# Minibinder design against 16S rRNA (cytosine(1402)-N(4))-methyltransferase

The target was 16S rRNA (cytosine(1402)-N(4))-methyltransferase from Erysipelotrichaceae, possibly a single domain of it.

Target sequence: MKRMTEIAHDFLKPVLKKGAVCIDATLGQGSDTRFLLEYPVARVFAFDIQQDLIKKAKETIDDPRLILCPISHEYLDQVNDLSRNRQNVSAILFNFGYDPAKKEGIMTESESSLTAVIKAVSMLRLKGRMAVVFYPHEEGKIEKERITEELLKAAKEDILGCEMMEVSRPDHDSPSLLLLEKRHSSLLDTLSNPNGS

Starting binder sequence: SEESEETENSVTVYFIFNDEDGRRPTVIRFILNPSQTEEERFRGRRKDANGNEVEVTANESQKEHLREIFESVYEDR

Predicted starting complex, target first:
């Protein structure tokens, strides 16, 4: 059986076509970014706050389509090319197995990962796809629980605009996967305020 | 051969959507394994308003995604 990361990649393949804009929200060692760049996509925006990982990716991935963003993924909606092309992103990957201890050592708000995922949904084009991988470490289980609960609340209010799936194995100590596909525009896409949109 | 729905070779897929009342998210659970027929893969379970488990059949969008996931997990490409 394939790993959850490989299943995530397979879910994204149908949208990795010419002109696609992609986000790797968790650059890490660059494996997801390299996967995306194997396809005829137009751009890959890769996020990581760890400067050594950004520098390593710059040195080892020589592709002009790669845009390295050395900032927290909670600000992904503030990158100029992405903010100009809201609802134009075809594929988004989150992998919460890349060095979560360094994020805890920085004491980043646990809300920052949730904020990033919610904003990422608002960036998806119609039929765009997002995959979120959760590792079964203690911190990953807490993060999965929070993100899943808040996405369920948003889905209940029909503000998400996505079909949402969770894929898991019987082994509680294996990774799990959230898969989303944007099915229609939603109020989430504006995020301006509840009274103005 | 697989003798139960949930085995070490199985994958569980939850589909999450609003119910008609919008008061609770409806979760439909499908269990995939390589011994199933395609029709068996499309039978899921959800809870009704009273908390009882009931069988449901996947809609066309869910069938498409279940096929994609099944092929991804069990069929090399």

All structures and outcomes described here came from computation, and none from measurement.

## The binder's strands and nearby loop

Trial 1 applied p.Asn9Met/p.Val11Gln to the starting binder, and the modelled interface deteriorated sharply. Loop residue Asn9 had grazed target Met1, whereas Met9 found no lasting partner. On the first strand, Val11 had rested against target Arg169, and Gln11 reached target Val167 as well. Farther along, however, binder Phe15 lost target Glu163, and binder Asn18 lost target Lys156. Replacing a strand-favoring valine may have unsettled the whole strand, though neither edit was tested alone. The starting design remained the running best.

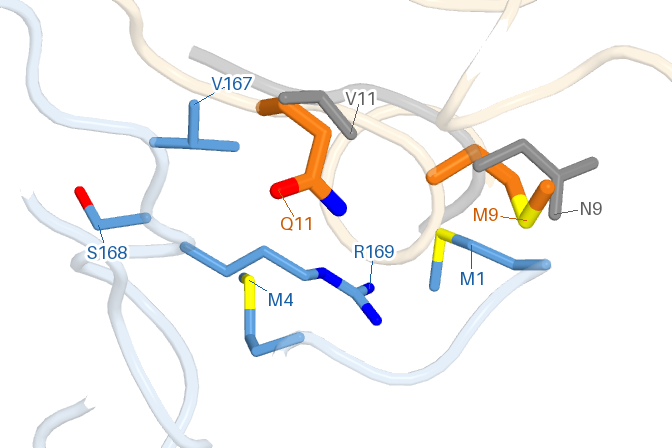
The p.Asn9Met/p.Val11Gln edits, with old side chains in gray, new ones in orange, and target Met1, Val167, Ser168 and Arg169 in blue. Only one of the repeated predictions is pictured each time, with dashes for its possible hydrogen bonds; a bond that most other predictions lack is treated as absent in the text.

Trial 2, p.Tyr14Phe/p.Pro25Ser, left predicted binding about the same and was not kept. Like the tyrosine, Phe14 lay against target Glu166 and hydrogen-bonded to it backbone to backbone, an interaction that needs no side-chain hydroxyl. On the second strand, Pro25 had leaned on Leu152 and Lys156 of a target helix, while Ser25 only brushed that lysine.

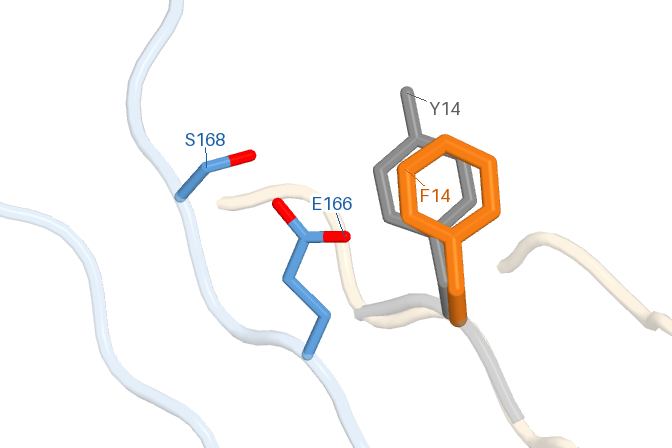
The p.Tyr14Phe edit beside target Glu166 and Ser168.

## The second helix and the strands

In trial 3, p.Tyr74Phe made no appreciable difference to the modelled interface and was set aside. Tyr74, in the binder's second helix, had sat against target Met1, which Phe74 scarcely reached. Binder Pro25 also parted from target Leu152, suggesting that neither contact contributed much.

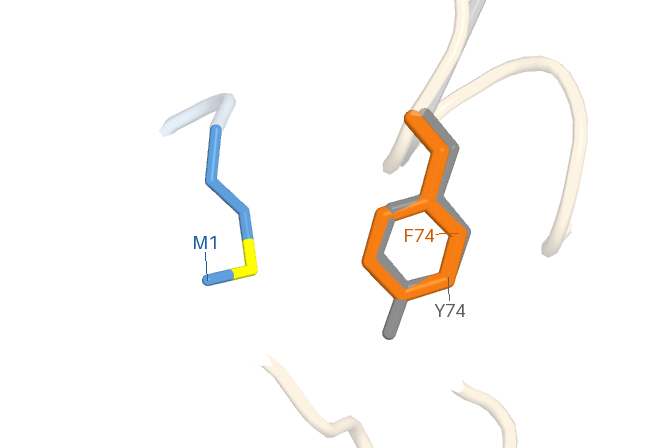
The p.Tyr74Phe edit beside target Met1.

Trial 4 combined p.Tyr14Phe/p.Pro25Gly, and predicted binding held steady. Phe14 again preserved the contacts with target Glu166, while Gly25, lacking proline's ring, only skimmed target Leu152, Ala155 and Lys156. Binder Asn18 traded its contacts with target Lys156 for a hydrogen bond to target Asp158, and binder Arg24 settled against both residues, perhaps compensating. The edits were not retained.

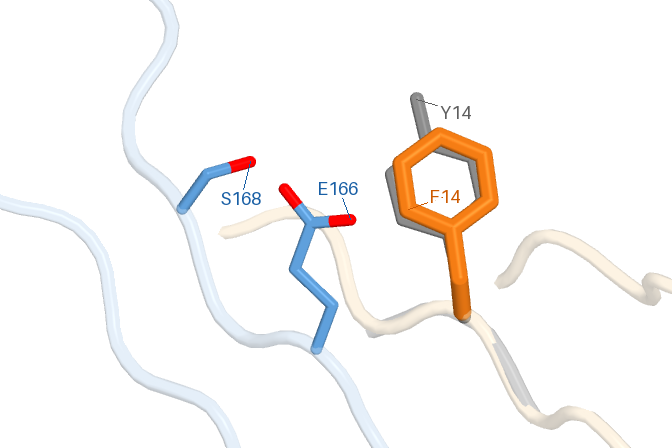
The p.Tyr14Phe edit, shown with target Glu166 and Ser168.

With p.Glu68Gln in trial 5, the modelled interface neither improved nor deteriorated. Glu68, on the second helix, had formed a salt bridge with target Arg129. The neutral amide hydrogen-bonded to that arginine and to the backbone of target Asp10, and it also touched target Phe11. These contacts plausibly made up for the missing charge pair. The running best kept Glu68.

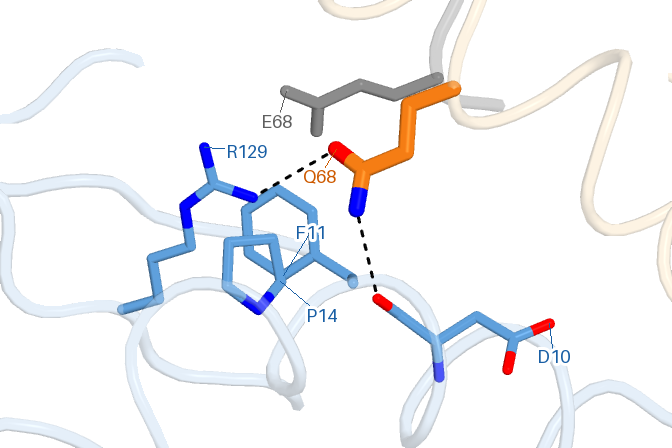
The p.Glu68Gln edit among target Asp10, Phe11, Pro14 and Arg129.

## The end of the first strand

Trial 6 introduced p.Asn18Leu, which was predicted to leave binding much as it was and was not adopted. Asn18 had hydrogen-bonded to the backbone of target Ala155 and Lys156, at the end of a helix, while nestling against them and target Asp158. Leucine's side chain cannot form hydrogen bonds, and it retained only the packing against Lys156. The polar contacts therefore appeared dispensable.

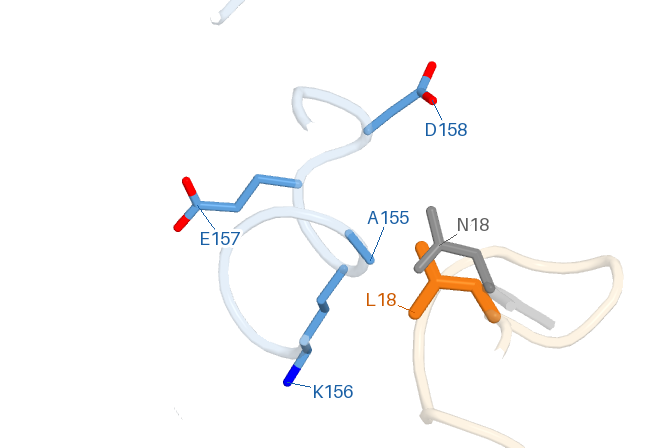
The p.Asn18Leu edit near target Ala155, Lys156, Glu157 and Asp158.

For p.Thr7Val/p.Asn18Gln, trial 7, the modelled interface was essentially unchanged. Binder loop position 7 stayed peripheral, exchanging a glancing contact with target Pro170 for one with Asp171. The longer amide of Gln18 still met target Ala155 and Lys156 and bonded to the lysine's backbone, reproducing much of what asparagine had done. Neither edit went forward.

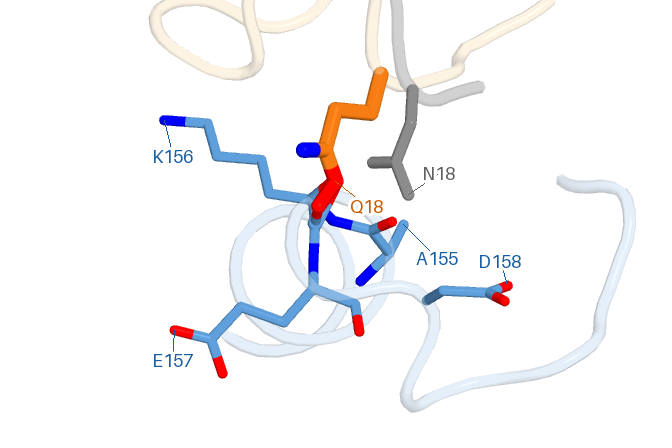
The p.Asn18Gln edit near target Ala155, Lys156, Glu157 and Asp158.

## The strand pairing, the second helix and the loops

Trial 8, p.Val13Lys/p.Glu68Ile, was predicted to impair binding and was discarded. Val13 had packed against target Val167, but Lys13 instead made a salt bridge and a backbone hydrogen bond with target Glu166, displacing binder Tyr14. The backbone bond to target Ser168 likewise passed from binder Thr12 to Val11, indicating that the strand pairing had slipped by one residue. On the helix, Ile68 touched target Asp10 but could not replace the salt bridge to target Arg129. The slip, the isoleucine or both could have been responsible.

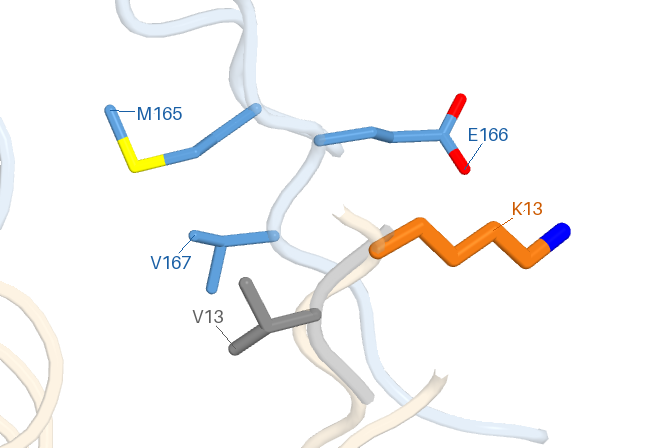
The p.Val13Lys edit alongside target Met165, Glu166 and Val167.

Trial 9 tested p.Arg24Phe, with no real effect on predicted binding. The loop arginine had only grazed target Lys156, and the phenylalanine found no stable contact, so there was apparently little to lose or gain. Arg24 stayed.

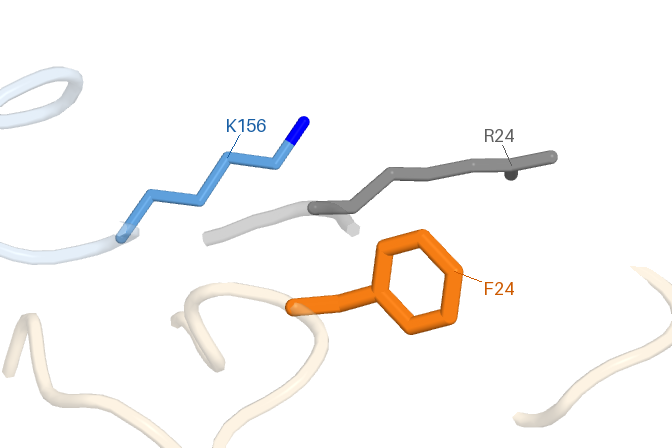
The p.Arg24Phe edit with target Lys156.

Under p.Glu6Trp/p.Ser72Asn in trial 10, the modelled interface deteriorated, and the running best stood. Loop residue Glu6 had lain against target Pro170, whereas the bulky Trp6 had no settled partner. On the second helix, Asn72 kept the backbone bond to target Lys2 and stayed against target Asp10, but lost serine's hydrogen bond to that aspartate. Binder Val11 gained contact with target Met1. A short hydroxyl may fit Asp10 better than an amide does, although the loop edit could equally explain the result.

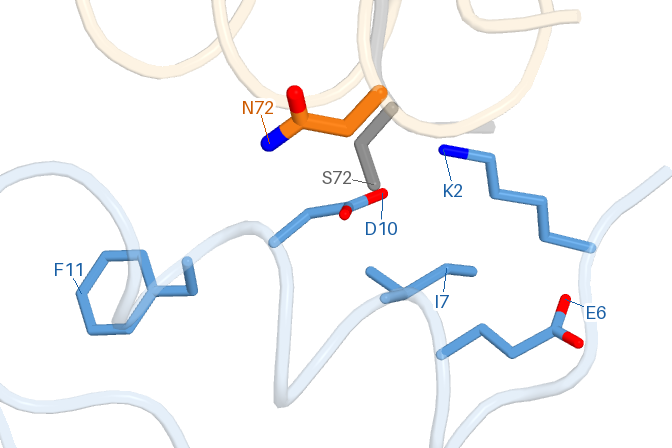
The p.Ser72Asn edit among target Lys2, Glu6, Ile7, Asp10 and Phe11.

Trial 11 introduced p.Tyr14Lys, which was predicted to boost binding. Lys14 preserved tyrosine's backbone bond and packing with target Glu166 and added a salt bridge to it, the likely source of the gain. Unlike position 13, where lysine had reached the same glutamate in a shifted pairing, binder position 14 already faced it. This design became the running best.

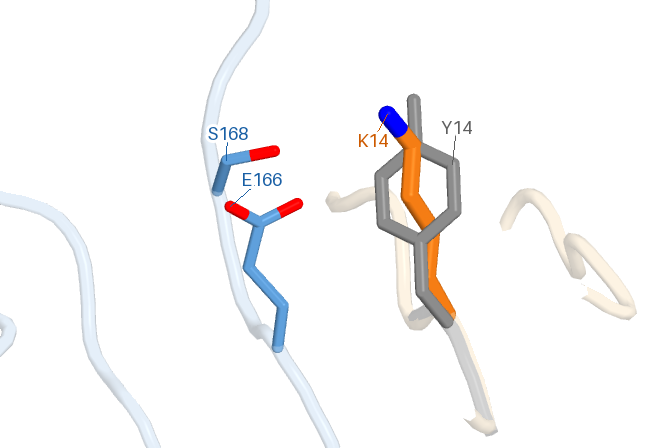
The p.Tyr14Lys edit beside target Glu166 and Ser168.

## Around target Lys156 and the target's N-terminus

In trial 12, p.Arg23Glu/p.Asp76Gln left the modelled interface on a par with the new running best and was not kept. Both binder positions lay in loops. Arg23 had made only fleeting contact with target Lys156, and Glu23 did not engage it despite the complementary charge. Position 76 had no consistent target contact before or after.

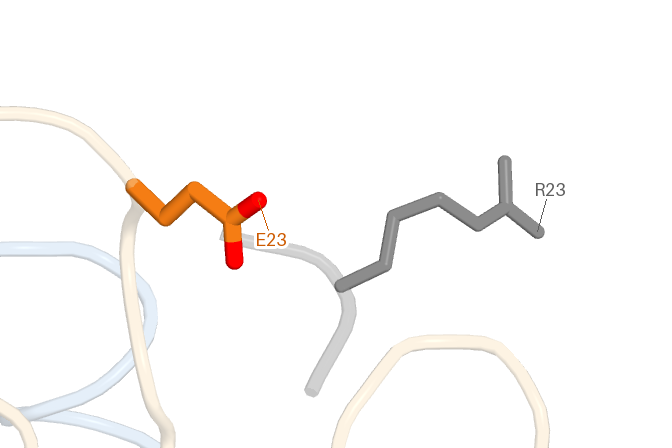
The p.Arg23Glu edit, with the old binder laid onto the new pose and no target residue near enough to draw.

Trial 13 made the edit p.Asn18Asp, predicted neither to boost nor to diminish binding. Asn18's bonds to the backbone of target Ala155 and Lys156 disappeared, and the new carboxylate sat near the like-charged target Asp158. These contacts looked less favorable and did not explain the neutral result. The edit was dropped.

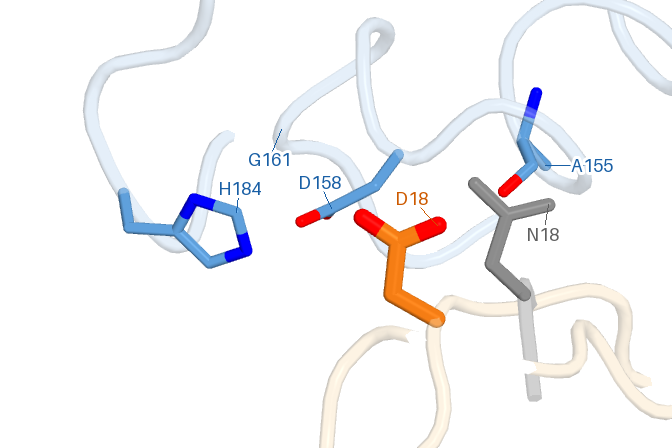
The p.Asn18Asp edit, with the old binder laid onto the new pose, near target Ala155, Asp158, Gly161 and His184.

After p.Arg23Glu/p.Arg24Glu in trial 14, predicted binding was again similar, and the running best was unchanged. Both arginines had merely brushed target Lys156. Glu23 made a backbone hydrogen bond with it, Glu24 had no regular partner, and binder Val11 lost target Arg169. Reversing these loop charges produced no salt bridge, perhaps because the side chains were too mobile.

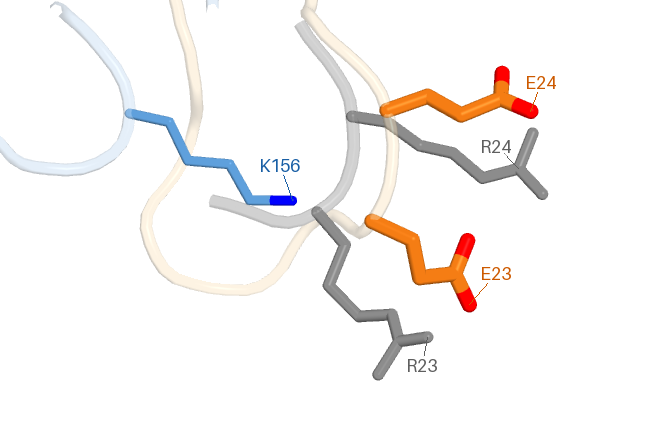
The p.Arg23Glu/p.Arg24Glu edits with target Lys156.

Trial 15 combined p.Asn18Val/p.Val73Ala, and the modelled interface improved. Val18 gave up asparagine's hydrogen bonds and packed against target Ala155 as well as Lys156. On the second helix, Val73 had touched target Ile7, whereas Ala73 bonded backbone to backbone with target Lys2. Binder Ile69 gained contact with target Val167, and binder Val11 lost target Arg169.

Valine suits a strand, and the small, helix-favoring alanine may have let the helix settle closer. Neither edit was isolated, however, and leucine and glutamine at position 18 had packed against this patch without benefit. Both edits joined Lys14 in the running best.

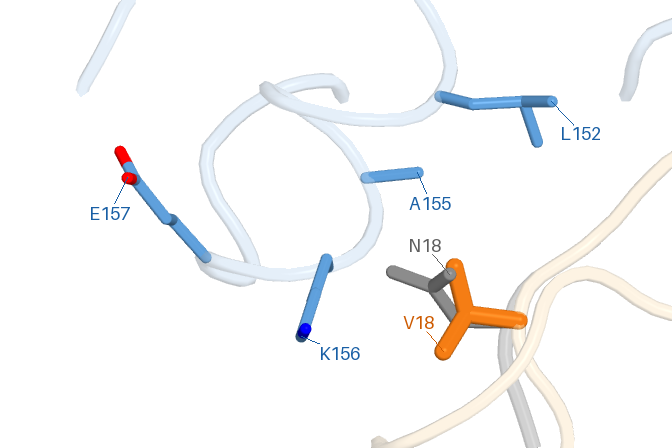
The p.Asn18Val edit near target Leu152, Ala155, Lys156 and Glu157.

## The patch at target Leu152 and Met164

Trial 16, p.Ile16Leu/p.Pro25Ile, brought no notable change in predicted binding and was not carried forward. Leu16, on the first strand, kept isoleucine's backbone bond and packing with target Met164 but lost target Leu152, which Ile25 contacted just as proline had. The salt bridge from binder Lys14 to target Glu166 also disappeared. The contacts did not reveal why that cost nothing, which tempered the explanation for trial 11.

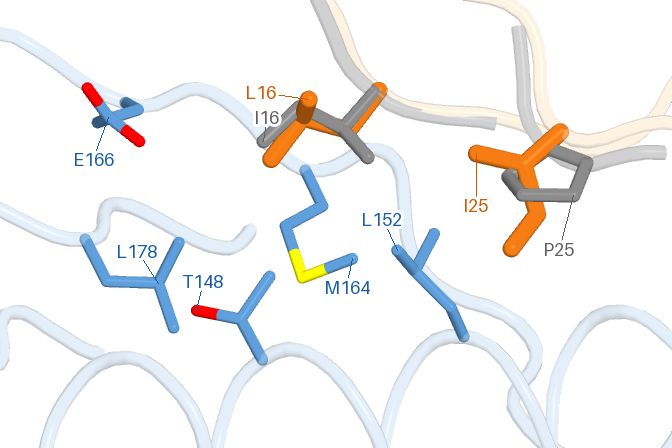
The p.Ile16Leu/p.Pro25Ile edits among target Thr148, Leu152, Met164, Glu166 and Leu178.

Trial 17 tested p.Ile16Leu alone, and the modelled interface held level. Leu16 again kept its contacts with target Met164 and let go of target Leu152, this time without disturbing the salt bridge. Either hydrophobic isomer seemed adequate while the backbone pairing held. Ile16 was retained.

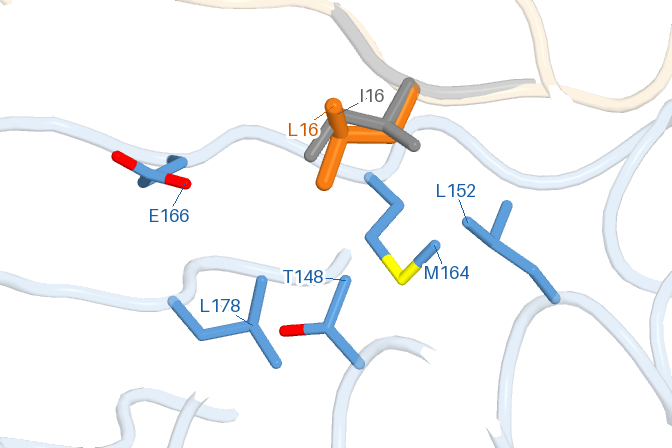
The p.Ile16Leu edit among target Thr148, Leu152, Met164, Glu166 and Leu178.

## The whole interface

The best design overall came from trial 15 and carried p.Tyr14Lys/p.Asn18Val/p.Val73Ala. Together these edits were predicted to improve binding greatly over the start, and the interface was modelled with confidence.

Final binder sequence: SEESEETENSVTVKFIFVDEDGRRPTVIRFILNPSQTEEERFRGRRKDANGNEVEVTANESQKEHLREIFESAYEDR

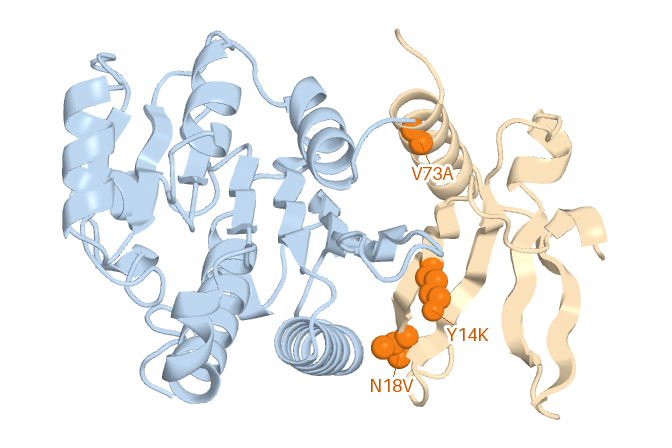
The final complex, with the target in pale blue, the binder in pale orange, and side chains that differ from the start as orange spheres.

The predictions favored a binder strand paired with the target's, with binder positions 12, 14 and 16 backbone-bonded to target Ser168, Glu166 and Met164. Along it, they preferred lysine at 14, opposite the glutamate. The best design placed hydrophobic side chains at 11, 13, 15 and 16, against target Met1, Val167, Met165 and Met164 respectively. Binder position 18 ended as valine but was tolerant, as were positions 23 to 25.

On the binder's second helix, the favored design used Ser61 and His65, neither of them varied, to hydrogen-bond with the patch of target Glu163, Glu181 and Arg183. Glutamate or glutamine at 68 served for target Arg129, Ile69 covered target Val167, and the small Ser72 and Ala73 met target Asp10 and Lys2.

The predictions disfavored p.Asn9Met/p.Val11Gln most strongly, followed by p.Val13Lys/p.Glu68Ile and p.Glu6Trp/p.Ser72Asn. Because those edits came in pairs, the cautions they supported were tentative: avoid long polar side chains at binder positions 11 and 13, a nonpolar residue at 68, and extra bulk at 72 or at loop positions 6 and 9.